Scientist: The target is a putative transcriptional regulator from Lactococcus, or possibly one domain of it: MAENQLFYPRLEELIRLSKKSFNQVERDLGYPRNALHNYKNGVEPSGIRLIELAHYFGVTPEYLLGISNDKKKNGTRIIFESLNDYHKKDLCIICQEWLLSSK

The starting design is a 71-residue minibinder: MSKMKKELKEMYEIVENTDDVETLLRIYKRLKEIEKTFDDDEYDENTEENKNASLIALTMEAIEHRLEELQ

Structure prediction before any mutation:
């Protein structure tokens, strides 16, 4: 599937933001030399590598795969999205009341 | 072709053609041992050692994919 098209760009951005080199990240994770560089050419990560990379950078595997634009599991968002429409509206009212009372 | 590159390509061919988990795990351990012998003090993308390292990493990941498929 074309979904892996975002994996390398997102990985590259995460490495750049960490201020570490590809080789340094490889060493931190115990990966063989050039394992991360190989992803530039369309190599797909194994499932275990995907999980380890997500954990290392503090993001979700879904973010790395391009399935989600959210870098992290947002517990608040997960709870909200699981609510039926009635409870979603009720929660929005509660939040609005809190915002109006906060300075 | 260097002796090491020939050996690495032979391993990759075995990985592509076997369903034997024990063989895959044995090759994986061998590749880790070979990779540990590389001198890594200075990076040079065009050296034979660096190209062999890339092939090792590719092969180890291929083994991981195969093992996940065979579960």
């Amino acid at each position: 599937m074309a979904e892996n098209q975002l994996f390398y760009p997102r990985l590259e951005e995460l490495i750049r933001l960490s201020k570490k080199s590809f080789n340094q990240v490889e060493r931190d994770l115990g990966y063989p030399r050039n394992a991360l560089h190989n992803y530039k050419n369309g190599v797909e990560p194994s499932g275990i590598r995907l999980i380890e990379l997500a954990h290392y950078f503090g993001v979700t595997p879904e973010y790395l795969l391009g399935i989600s634009n959210d870098k992290k599991k947002n517990g608040t968002r997960i709870i909200f999205e699981s609510l039926n429409d009635y409870h979603k509206k009720d929660l929005c009212i509660i939040c609005q009341e809190w915002l109006l009372s906060s300075k | 072709m260097s002796k090491m590159k020939k050996e690495l390509k032979e391993m990759y061919e075995i990985v592509e053609n076997t369903d034997d988990v024990e063989t895959l795990l044995r090759i994986y351990k061998r590749l880790k041992e070979i990779e540990k012998t590389f001198d890594d003090d200075e990076y040079d993308e065009n050296t034979e050692e660096n190209k062999n390292a890339s092939l090792i990493a590719l092969t180890m990941e291929a083994i991981e994919h195969r093992l996940e498929e065979l579960q």

Where does it sit?

Colleague: On a patch of target helices and loops that includes P32, R33 and N34 and the stretch from V43 to R49. None of these binders has been made or assayed, so every structure and outcome is a prediction.

Scientist: The first trial is K29E, in binder helix 2, where the lysine has no lasting target contact. Is predicted binding tighter, looser or the same?

Colleague: About the same. The glutamate doesn't engage the target either, so the starting design stays.

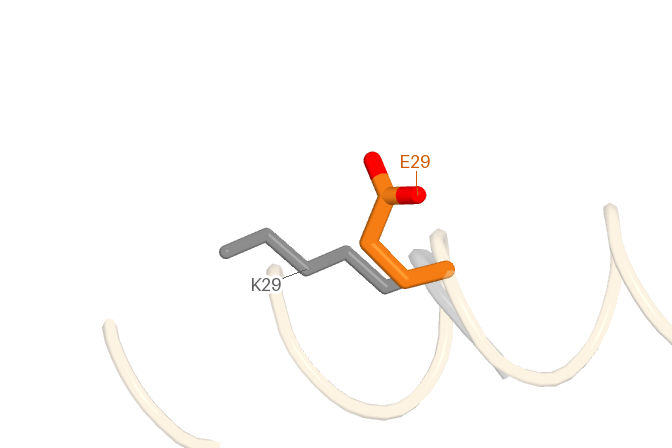
K29E, with the old side chain gray and the new one orange; target residues, blue in close-ups, are too distant to appear. Each close-up shows one of several predicted models, with close polar atoms joined by dashes; the text counts only contacts that most of the models share.

Scientist: How does D44V look? That binder loop aspartate also lacks a steady partner on the target.

Colleague: Unremarkable, with modelled binding essentially unchanged. Valine finds no partner either and isn't kept.

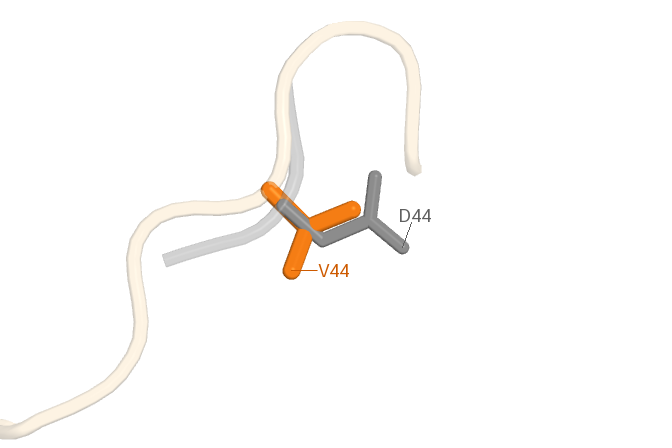
D44V, with no target residue near enough to draw.

Scientist: Next is E35R/D44N/E49K/A53L. Binder E35 touches target P32 and the R33 backbone, while binder E49 forms a salt bridge with R33 and A53 rests against it. Is predicted affinity enhanced?

Colleague: No, greatly diminished, and the variant has no reliable placement. Turning two acids into bases near an arginine probably causes repulsion, and leucine may crowd it, but these effects can't be separated.

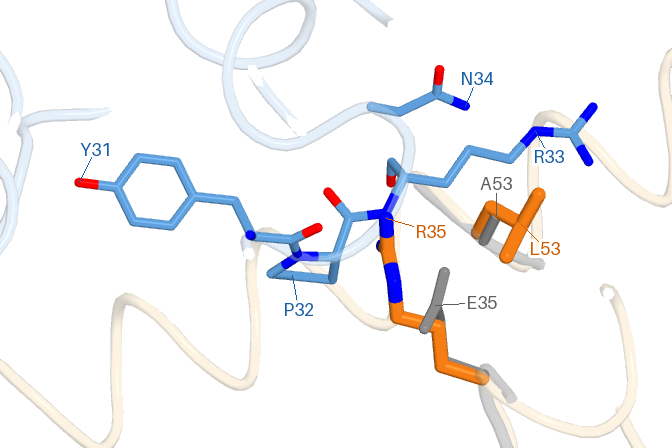
E35R and A53L overlaid on the earlier pose, with target Y31, P32, R33 and N34.

Scientist: Does D39L/Y43S/S54T reduce affinity? Binder D39 and Y43 only graze the region around target R33, while S54 hydrogen-bonds to target N34 and, through its backbone, N38.

Colleague: Yes, predicted affinity falls sharply, leaving no dependable pose. Threonine's extra methyl may not fit the serine's spot, or the other substitutions may reshape the loop.

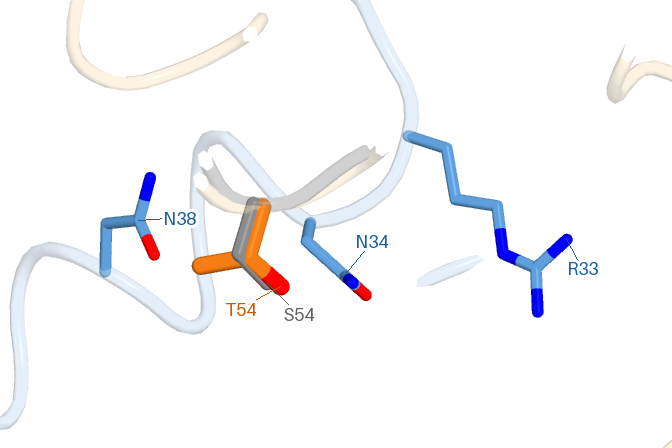
S54T overlaid on the earlier pose, with target R33, N34 and N38.

Scientist: True or false: E35D, shortening the acid that touches target P32 and the R33 backbone, would cost some binding.

Colleague: False; it gains predicted binding and becomes the best design so far. Aspartate keeps both contacts, and binder D40 gains a salt bridge to target R27. The shorter side chain may let the neighbouring loop settle closer.

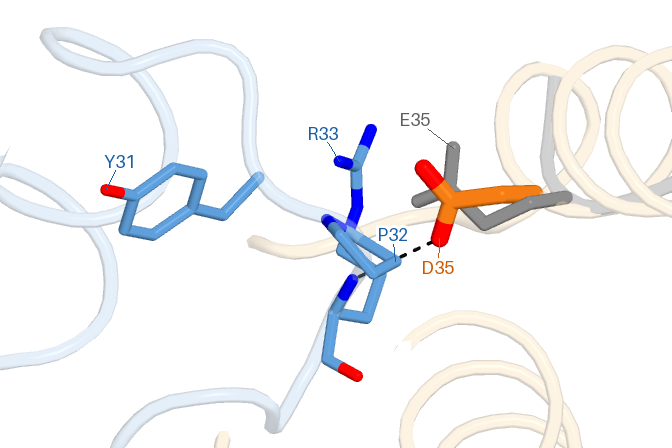
E35D, with target Y31, P32 and R33.

Scientist: What's the verdict on adding D39G/N50D/L58K? Binder D39 now has no steady contact, N50 hydrogen-bonds to target N34, and L58 leans on target V43.

Colleague: Tighter in the prediction, so all three carry forward. The G39 backbone hydrogen-bonds to target R33. D50 keeps the N34 bonds and adds a salt bridge to R33. K58 still meets V43, as binder E61 now does. Aspartate plausibly helps by adding charge while preserving shape, and glycine by letting the loop bend, though neither is tried alone.

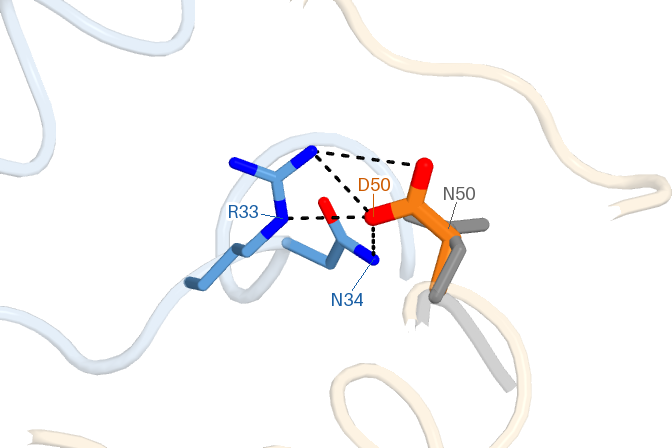
N50D, with target R33 and N34.

Scientist: Binder E64 hydrogen-bonds to target S46 and forms a salt bridge with target R49. How does E64L look?

Colleague: Computed binding is about level, so it isn't adopted. Leucine lies against both residues, and binder E61 picks up a hydrogen bond to S46, which may offset the lost polar contacts.

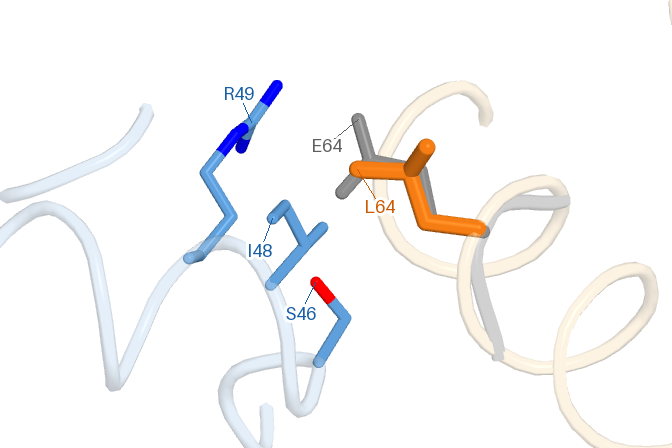
E64L, with target S46, I48 and R49.

Scientist: Binder M60 rests on target P32. Does M60D show enhanced affinity over the best design so far?

Colleague: No, predicted affinity is diminished. Aspartate still touches P32 and even gains a salt bridge to target R49, but binder E64 loses its packing against target S46. Perhaps another acid beside binder E61 and E64 concentrates too much negative charge.

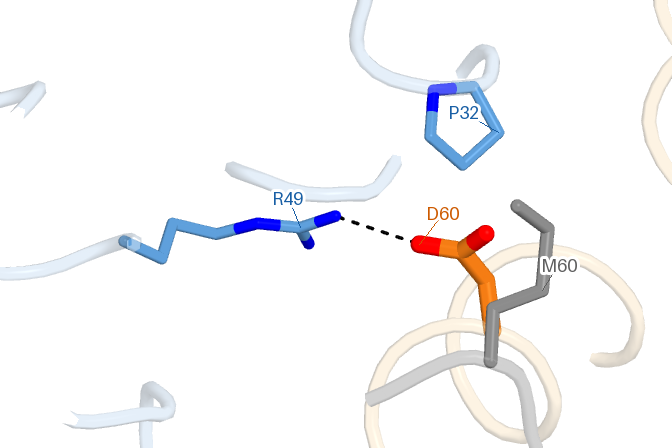
M60D, with target P32 and R49.

Scientist: Does D35K/D41T/A53L reduce affinity? All three original residues contact target R33; D35 also touches target P32, and the D41 backbone bonds to target N23.

Colleague: Yes, expected affinity drops steeply, with no convincing bound arrangement. As before, a positive charge at 35 and bulk at 53 may be unwelcome beside R33.

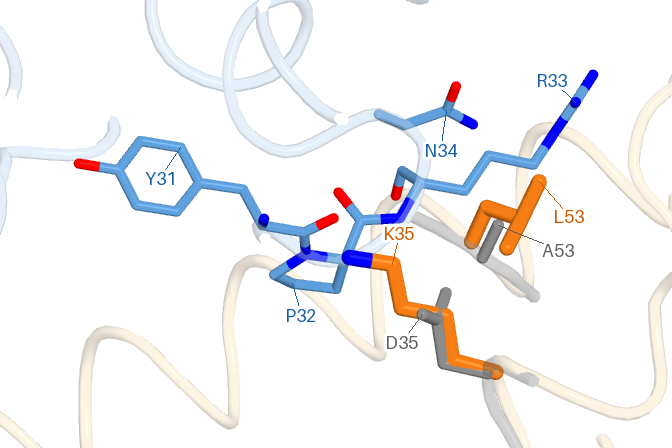
D35K and A53L overlaid on the earlier pose, with target Y31, P32, R33 and N34.

Scientist: True or false: F38I/G39R/D41S/A53L would cost binding. Binder F38 and A53 lie against target R33, and the G39 and D41 backbones hydrogen-bond to it.

Colleague: True, much of the predicted binding is lost. R39 and L53 touch R33, but I38 and S41 disengage. Binder D40 loses target R27, and binder Y43 loses target N34 and H37. The loop seems to be displaced as a whole. Every variant with A53L has fared badly, though always with other substitutions present.

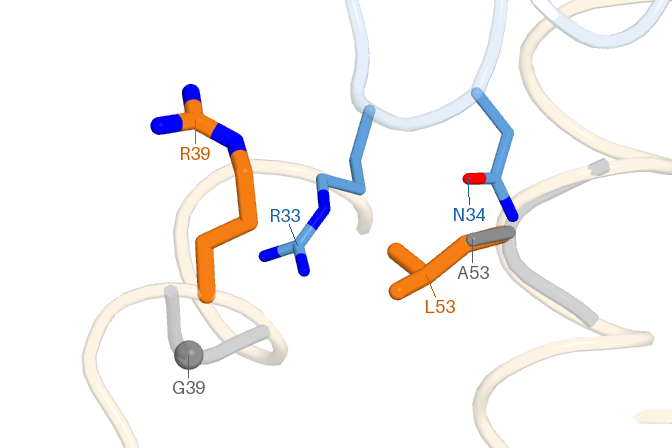
A53L and G39R, with target R33 and N34.

Scientist: Give a verdict on E42D/Y43S/A53E/M60G. Binder E42 brushes target N23 and R33, Y43 sits against target N34 and H37, A53 against R33, and M60 against P32.

Colleague: Far looser, as modelled, and too uncertainly placed to read contacts. Serine and glycine probably give up useful packing, while glutamate may be too large for position 53 despite a charge that complements R33.

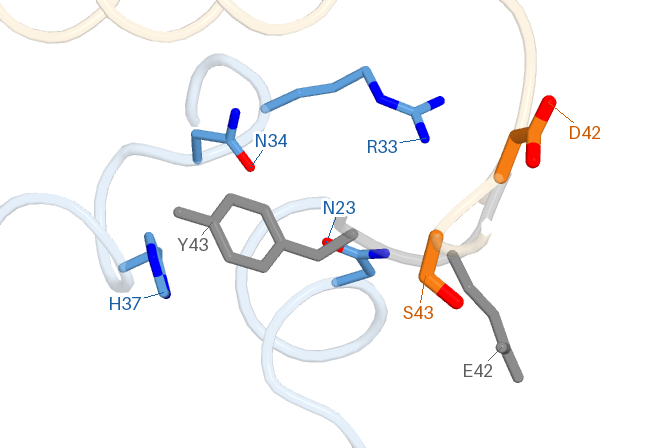
Y43S and E42D, with target N23, R33, N34 and H37.

Scientist: How does G39L/E61R/E68D look? Binder G39 bonds to target R33. E61 hydrogen-bonds to target Y39 and the S46 backbone and pairs with R49, while E68 reaches the target backbone at G47 and I48.

Colleague: Very poor; predicted binding deteriorates and no clear pose emerges. Arginine at 61 would likely repel R49. Leucine could also strain the loop, and aspartate may fall short of those backbone partners.

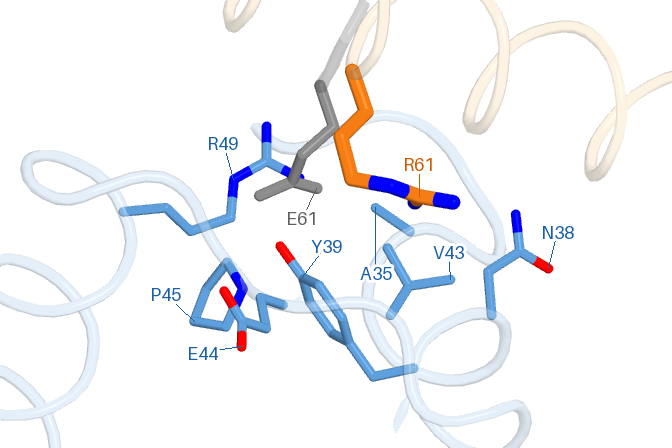
E61R, with target A35, N38, Y39, V43, E44, P45 and R49.

Scientist: Does D50Y/K58L/E61Y/E64Y enhance affinity? Binder D50 pairs with target R33, K58 touches target V43, and E61 and E64 both pair with target R49.

Colleague: No, computed affinity is much lower, without a trustworthy placement. Leucine at 58 was tolerated earlier, so suspicion falls on the tyrosines, which put bulky neutral rings where acids met arginines.

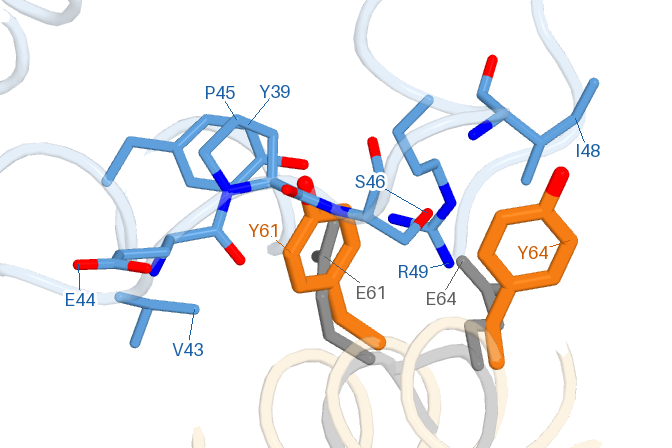
E61Y and E64Y overlaid on the earlier pose, with target residues including Y39, S46 and R49.

Scientist: Does D35S/D41G/S54K/M60R reduce affinity? Binder D35 and M60 touch target P32, D35 and D41 bond to target R33, and S54 bonds to target N34 and N38.

Colleague: Yes, predicted affinity decreases greatly, and the binding geometry is unresolved. Long, positive side chains at 54 and 60 probably suit this arginine-bearing surface badly, especially with two acids removed.

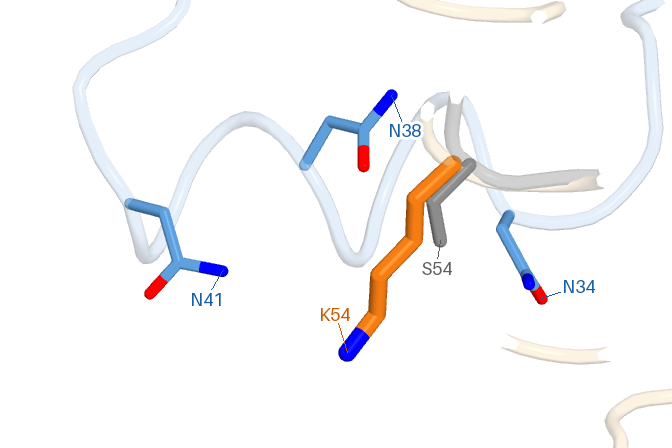
S54K overlaid on the earlier pose, with target N34, N38 and N41.

Scientist: True or false: D41T/Y43H/E61G/H65D would cost binding. Binder D41 bonds to target N23 and R33, and Y43 touches target N34 and H37. E61 spans target Y39, S46 and R49, and H65 bonds to the target backbone at E44 and P45.

Colleague: True, the predicted loss is large. T41 hydrogen-bonds to R33 and H43 to N34, but G61 holds nothing and D65 only skims the surface. The damage therefore probably lies in helix 3, which loses the glutamate's network and gains an acid near target E44.

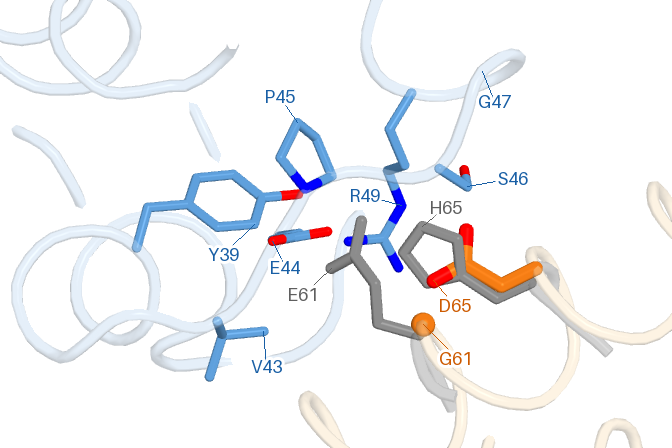
E61G and H65D, with target residues including Y39, E44, P45, S46 and R49.

Scientist: Tighter, looser or the same for D41S/I56V/M60D/E64L? The binder's D41 backbone bonds to target N23 and R33, and I56 has no stable contact. M60 meets target P32, and E64 meets target S46 and R49.

Colleague: Tighter, by prediction, making this the best design so far. S41 keeps the backbone bond to R33, and V56 grazes P32. D60 touches P32 and forms a salt bridge with R49, L64 lies against S46 and R49, and binder E61 gains a hydrogen bond to S46.

Alone, M60D looks harmful and E64L neutral. Removing the acid at 64 may let D60 pair with R49 without crowding charges, though the other two substitutions could contribute.

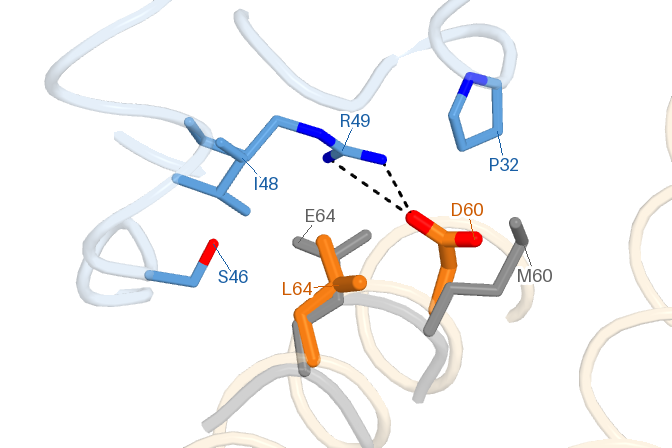
E64L and M60D, with target P32, S46, I48 and R49.

Scientist: How does R66K look? That arginine is in binder helix 3, without a regular target contact.

Colleague: Unremarkable, with predicted binding about unchanged. Lysine preserves the charge and likewise stays off the target. It isn't kept.

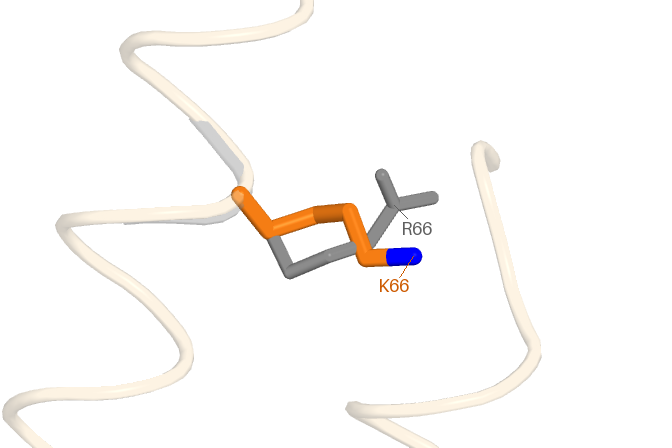
R66K, with no target residue close enough to show.

Scientist: Does E7R enhance affinity? Binder E7, in helix 1, has no lasting contact with the target.

Colleague: No, modelled affinity is comparable, presumably because arginine makes no contact there either. The glutamate stays.

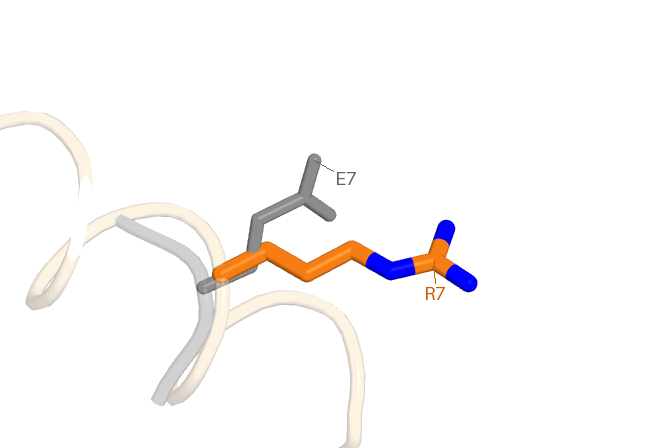
E7R, with no target residue in drawing range.

Scientist: Which design is best overall?

Colleague: The one carrying E35D/D39G/D41S/N50D/I56V/L58K/M60D/E64L, which has a confidently modelled interface and is predicted to bind far better than the start: MSKMKKELKEMYEIVENTDDVETLLRIYKRLKEIDKTFGDSEYDENTEEDKNASLVAKTDEAILHRLEELQ

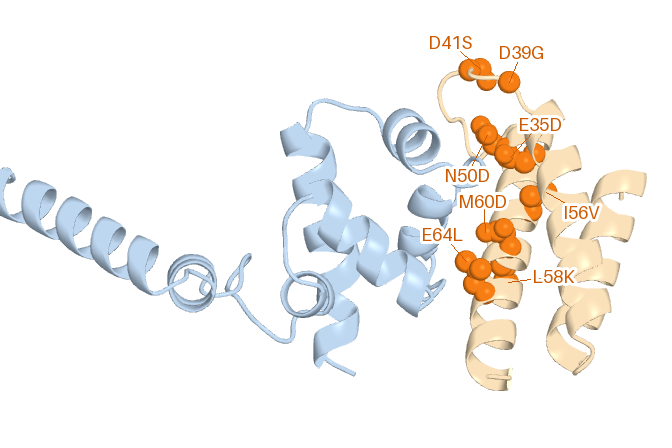
The final complex, with the target pale blue, the binder pale orange and side chains changed from the start as orange spheres.

Scientist: So what does this target want from a binder?

Colleague: The predictions favor well-placed acids facing its arginines: binder D40 at R27, D50 at R33, and D60 and E61 at R49. Around target P32, R33 and N34, they favor a short acid at binder 35, small residues at 53, 54 and 57, and a loop with glycine at 39 and aromatics at 38 and 43. Further along helix 3, E61, H65 and E68 hydrogen-bond to the target backbone, and aspartate at 60 is favored only in a combination that includes leucine at 64.

They argue against positive charge at binder 35, 54, 60 or 61, bulk at 50 or 53, and losing E61, although those warnings come from grouped substitutions. Changes away from the interface make little predicted difference.